# Nanobody variants against a YutG/PgpA domain-containing protein

The nanobody covered a largely helical surface of a bacterial YutG/PgpA domain-containing protein. This patch was rich in aliphatic and aromatic side chains, and it also took in several charged residues and a loop near the N-terminus. All structures and binding effects here were inferred by computation rather than observed.

Target sequence: MAKEGINLKDLINTALEMYIPHPKLGTKEEMARKLREEFKKTFQDVNVCALVIAGLYLEEAGKKGLIPGLSREEYRKDPVHLIADELLGIQIAQYIAGSRALFEFERFDKKKPGILKGLPPVMDDVIGGLIAGVLVKVCS

Starting nanobody: QLQLVESGGGLVQAGGSLRLSCTASGSTFLMGWFRQGPGKEREFVAYIWVPVDVTYYADSVKGRFTISRDNAKNTLYLQMNSLKSEDTAVYYCAAFTLSPYHQLVWGKGTRVTVSS

Predicted complex (target, then binder):
């Protein structure tokens, strides 16, 4: 179980669970080096930072019962009528890598590779969108 | 639950240096330093995206302060150089985690006084 902070290796390995090797794209080792660089670049983008921070505070507000129309108890049940988390993940993926990233986001959201399985409801979509977008970008 | 413990505050002369530390008891995703001067609102100083070590600074401290992390010790640092009297404040460590029981956590703060 994760007792340490999430590190770059966790992001890379999560992306690599969904990577399908291709001769022009390289081995998983070569892809890992590209992913390392791209994750660092991606977090230097103020819009990515803003969208990730929006997810962090939405998660916090949900857990505290501060979202109007959604009680703390309803939030704990992972309410199906709240789709703001999916919208954030979709927009992060699309911002990073365009329309192709939307398809990849769906794969990540369905499969929940690597660290996504252990994340809370908003952040599993936000981080999933981030990772899917980065993977599509380096494979383009 | 995640706890943050700051240390390293103290009295220092203008132009001097000081290093603050913040040790986290659990996983973190975003960590940062904030400060509150006498009679002022709490303001952003610096933060770091833990997985990627990407840093951001308030304009008032750029070039003088450096945020960093020791991942093995789960410890956040703020190296403060060329200190000015306006840097006098209580400095707070803050963090988000990504665990299923994620929380925004603040430390209790460490006091920095810069004398002229």

Residues were numbered sequentially along each chain, not by an antibody convention.

## Round 1: S27R and V52R

Binder Ser27 lay against target Gly5, and binder Val52 against target Phe39, Lys40 and Phe43. With arginine at both positions, predicted affinity fell far below that of the start. No reliable binding arrangement emerged. A long cation probably suited the phenylalanines and lysine poorly, though either edit could have been responsible.

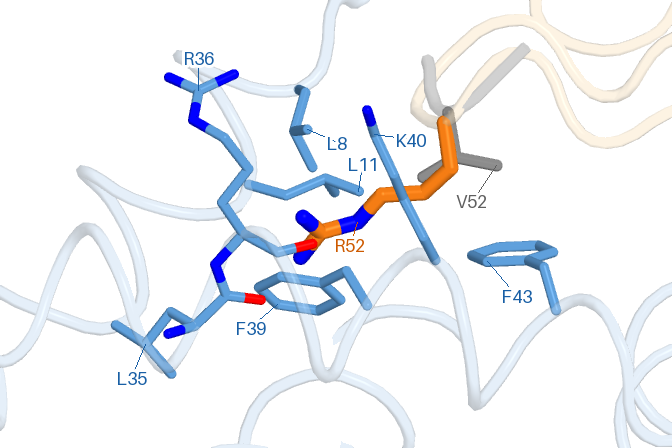
V52R overlaid on the earlier pose, with the old side chain gray, the new one orange and target residues, including Phe39, Lys40 and Phe43, blue. Each close-up shows one of several predicted models, with close polar atoms joined by dashes; some don't hold up in repeat predictions, and the text doesn't count them.

## Round 2: G26L and F29M

Binder Gly26 grazed target Lys3, while binder Phe29 nestled against target Val52, Leu56 and Ile127. The modelled affinity conferred by this pair trailed that of the start badly, and the variant could not be placed with confidence. Flexible methionine may have filled the ring's space poorly, or replacing glycine may have strained the binder's loop.

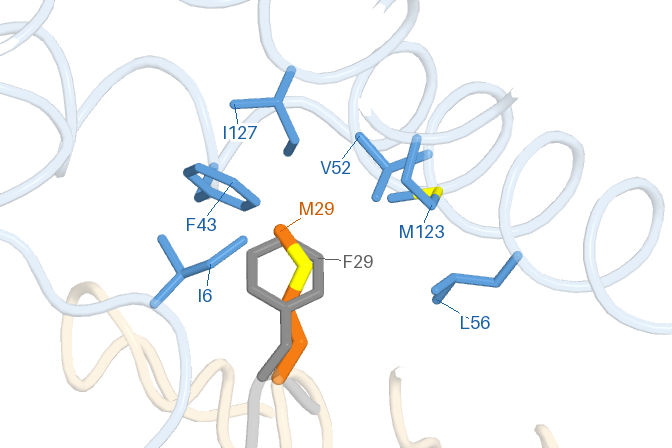
F29M near target Val52, Leu56 and Ile127.

## Round 3: Y56F and F96L

Binder Tyr56 hydrogen-bonded to the target backbone at Phe43 and Gln44 and touched Cys49. Binder Phe96 rested on target Leu56 and Tyr57. The variant showed greatly reduced predicted binding, and its contacts were uncertain. One edit removed a hydrogen-bonding hydroxyl and the other an aromatic ring, and either loss could have mattered.

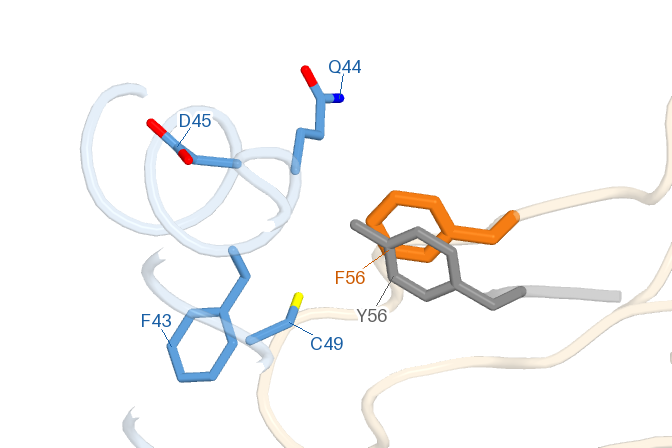
Y56F beside target Phe43, Gln44 and Cys49.

## Round 4: V52W and F96Y

Binder Val52, beside target Phe39 and Phe43, became tryptophan, and binder Phe96, on target Leu56 and Tyr57, gained a hydroxyl. With these edits, computed affinity dropped steeply, leaving no dependable model of the complex. The indole may have been too bulky or the hydroxyl costly to bury.

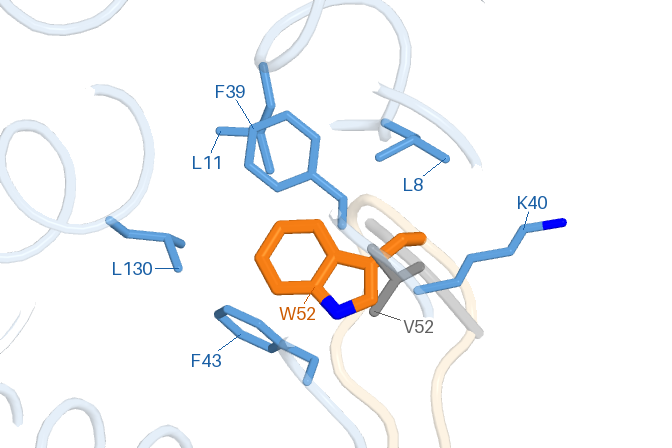
V52W near target Phe39, Lys40 and Phe43.

## Round 5: W49V and V54Y

Binder Trp49 spanned target Phe43, Cys49, Val52, Ile53 and Leu56, and binder Val54 met target Phe43 and Gln44. The pair's expected affinity lagged far behind that of the start, still the best design so far. Its orientation was unresolved. Valine probably could not cover the tryptophan's footprint, and tyrosine may have added crowding.

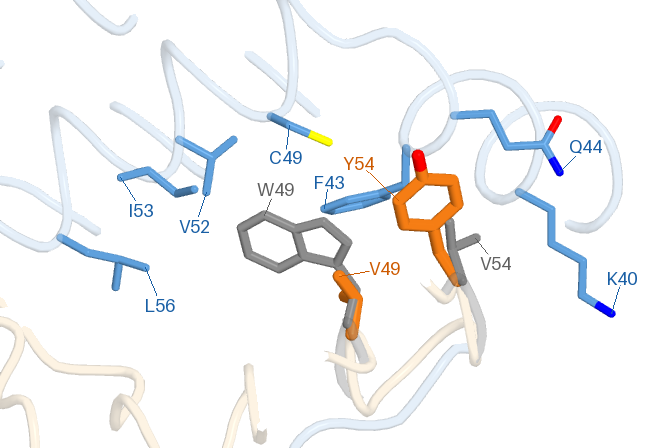
W49V and V54Y overlaid on the earlier pose, near target Phe43, Gln44, Cys49 and Ile53.

## Round 6: Y101D

Binder Tyr101 only brushed target Lys63. The Y101D variant showed improved predicted binding and became the best design so far. Asp101 made equally little contact with the lysine, so the contacts did not explain the gain. Longer-range attraction between opposite charges was one possibility.

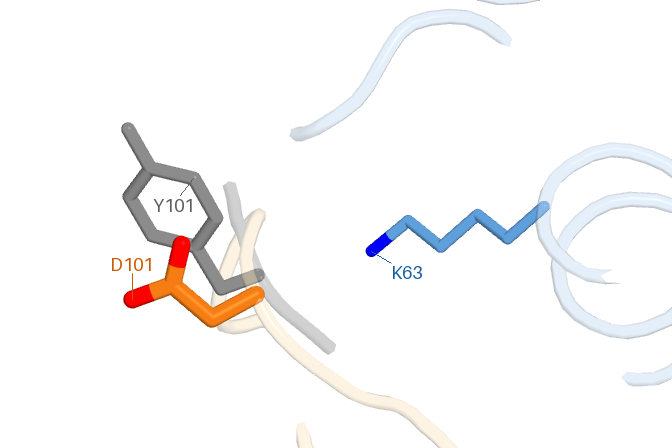
Y101D beside target Lys63.

## Round 7: F96L

On the Y101D background, leucine replaced binder Phe96, which lay across target Leu56 and Tyr57. With this edit alone, predicted affinity fell sharply, and no trustworthy pose remained. Hydrophobicity was apparently not enough: this helix seemed to need the reach or flat face of a ring.

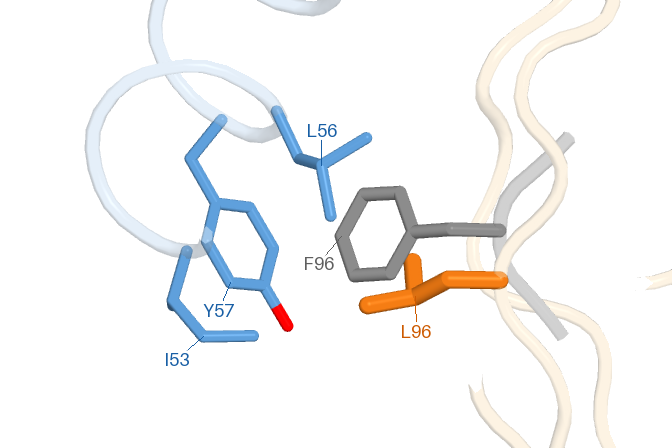
F96L near target Ile53, Leu56 and Tyr57.

## Round 8: S27A and W49V

Binder Ser27 now shared a backbone hydrogen bond with target Lys3, and binder Trp49 covered target Phe43, Cys49, Val52 and Ile53. The computed affinity conferred by these edits fell well short of that of the best design so far. New contacts could not be assigned. Since alanine retains the backbone groups, losing the indole was the likelier cause.

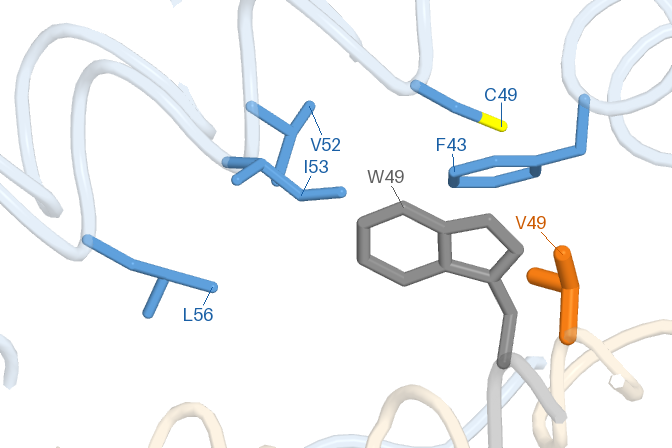
W49V facing target Phe43, Cys49, Val52 and Ile53.

## Round 9: P51S and F96L

Binder Pro51 touched target Ile6 and Asn7 and formed a backbone hydrogen bond with Leu8, while binder Phe96 contacted target Leu56 and Tyr57. The variant showed much weaker modelled binding, without a settled pose. F96L had been damaging alone, so the effect of serine remained unknown.

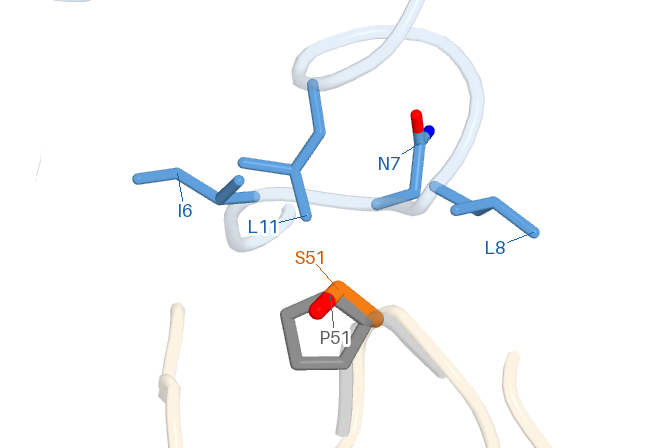
P51S overlaid on the earlier pose, beside target Ile6, Asn7 and Leu8.

## Round 10: P51F

Binder Pro51, against the target's Ile6 to Leu8 segment, became phenylalanine. With P51F, expected affinity declined heavily, and the binder's placement became doubtful. The larger ring may have crowded that segment, or the binder's loop may have depended on proline's rigidity.

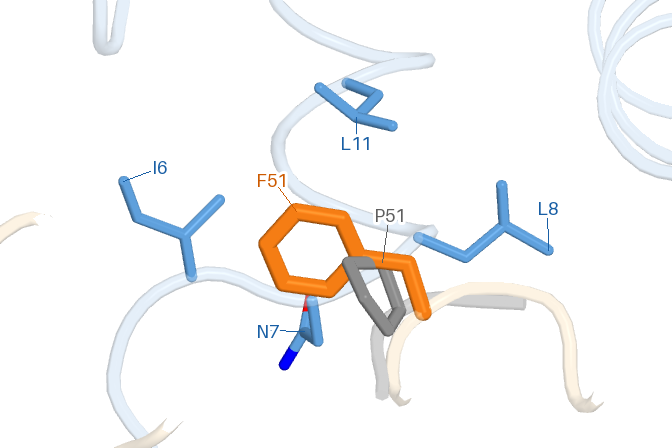
P51F near target Ile6, Asn7, Leu8 and Leu11.

## Round 11: F96L and D101T

Binder Phe96 sat on target Leu56 and Tyr57, and binder Asp101 skimmed target Lys63. The pair's predicted affinity trailed that of the best design so far by a wide margin. No convincing complex resulted. Losing the ring could have accounted for this, masking any effect of removing the charge.

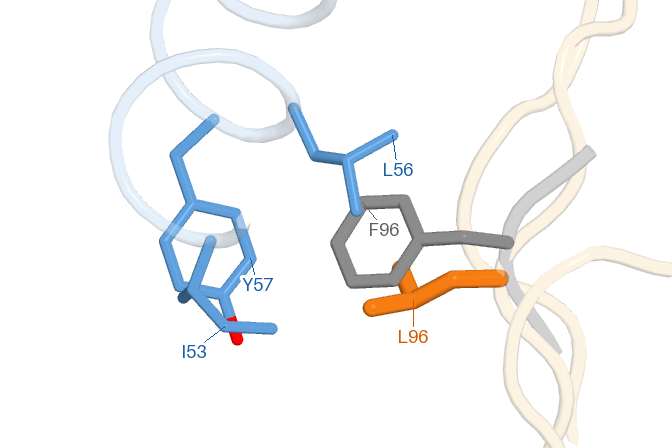
F96L beside target Ile53, Leu56 and Tyr57.

## Round 12: V52W and L98Y

Binder Val52 met target Phe39, Lys40 and Phe43, and binder Leu98 sat among target Ile6, Leu119 and Met123. The variant showed severely reduced computed binding, with no clear geometry. Both edits put large aromatics where smaller aliphatic groups had fitted, suggesting that one or both sites were overfilled.

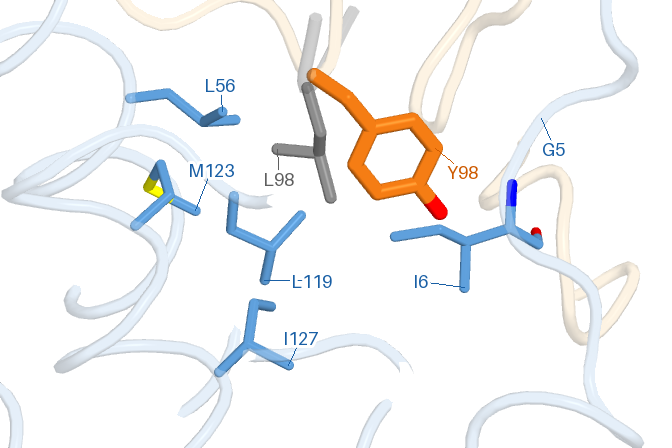
L98Y overlaid on the earlier pose, among target Ile6, Leu119 and Met123.

## Round 13: V52L and L104I

Binder Val52 leaned on target Phe39, Lys40 and Phe43, while the backbone of binder Leu104 hydrogen-bonded to target Glu60. With these conservative edits, modelled affinity fell steeply. No reliable contacts were available to explain it. Leucine's extra carbon at binder position 52, or isoleucine's branching near the backbone at 104, may have disturbed a close fit.

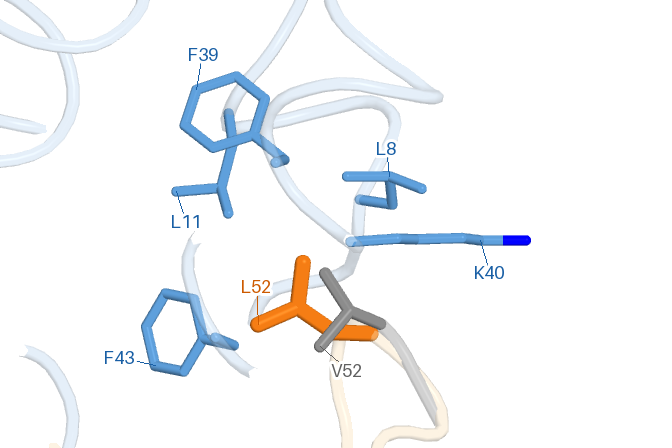
V52L near target Phe39, Lys40 and Phe43.

## Round 14: P100D and L104H

The backbones of binder Pro100 and Leu104 hydrogen-bonded to target Lys63 and Glu60, respectively. The predicted affinity conferred by this pair exceeded that of the best design so far, and both edits were carried forward with Y101D.

Binder Asp100 kept the backbone bond to Lys63, while binder His104 lay against target Tyr57 instead of bonding to Glu60. Ring-to-ring packing or added negative charge near the lysine could have helped, but this round did not separate them.

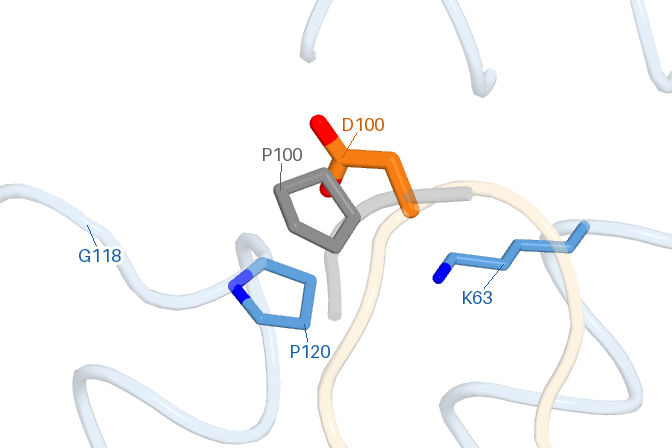
P100D near target Lys63, Gly118 and Pro120.

## Round 15: W49Q

Binder Trp49 bridged target Phe43, Cys49, Val52, Ile53 and Leu56. The W49Q variant showed far poorer predicted binding and could not be positioned reliably. Together with the W49V pairs, this single edit suggested that the patch needed a broad hydrophobic face, which neither glutamine nor valine offers.

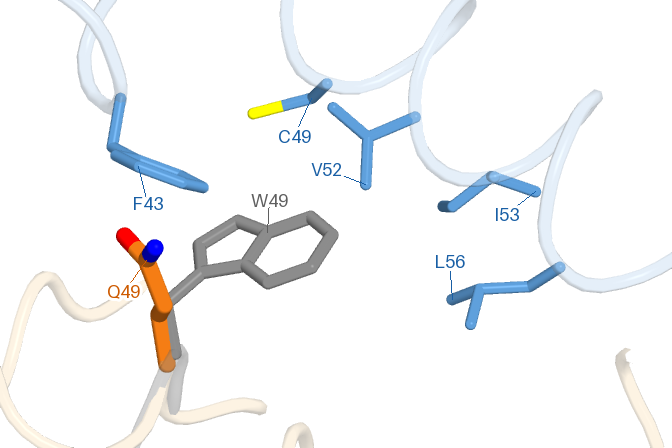
W49Q overlaid on the earlier pose, facing target Phe43, Cys49, Ile53 and Leu56.

## Round 16: T97N and D100P

Binder Thr97 had no persistent target contact, and binder Asp100, here returned to proline, had bonded through its backbone to target Lys63. With these edits, computed affinity rose, and both were kept.

Binder Asn97 also lacked a steady partner, and binder Pro100 only grazed target Gly118 and Pro120. Elsewhere, binder Pro51 lost its backbone bond with target Leu8, and binder Val54 lost contact with target Lys40. These changes did not explain the gain, which may have reflected a different loop shape.

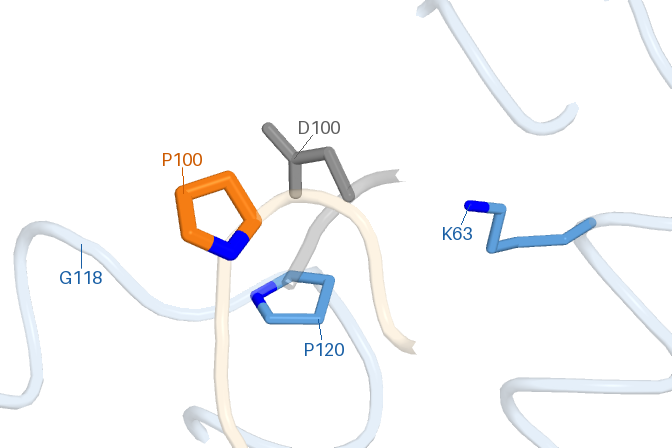
D100P near target Lys63, Gly118 and Pro120.

## The best design overall

Final nanobody: QLQLVESGGGLVQAGGSLRLSCTASGSTFLMGWFRQGPGKEREFVAYIWVPVDVTYYADSVKGRFTISRDNAKNTLYLQMNSLKSEDTAVYYCAAFNLSPDHQHVWGKGTRVTVSS

This design carried T97N, Y101D and L104H and ranked far above the start, with a confidently predicted interface. Binder Asp101 hydrogen-bonded through its backbone to target Lys63, and binder His104 rested on target Tyr57 and hydrogen-bonded to Glu60. The unedited binder His102 bonded to the backbone of target Leu56 and touched Glu59 and Glu60.

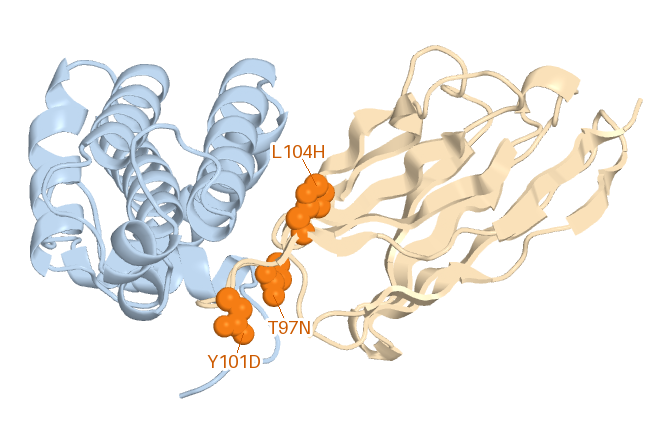
The final complex, with the target pale blue, the binder pale orange and side chains that differ from the start as orange spheres.

## What this target wants from a binder

The predictions favored aromatic rings against the target's hydrophobic helical face, most clearly binder Trp49 and Phe96, where single edits to smaller side chains were very costly. They also favored compact proline over phenylalanine at binder position 51.

Binder Phe29, the aliphatic Val52, Val54 and Leu98, and the hydrogen-bonding Tyr56 completed the core, although these were only tested in paired edits. Variants that shrank, enlarged or added charge to core side chains all ranked far lower, making those the changes to avoid.

The predicted gains came from the binder loop spanning positions 97 to 104, near target Tyr57, Glu60 and Lys63. There the predictions favored aspartate at 101 and, on paired evidence only, histidine at 104 and asparagine at 97 with proline at 100.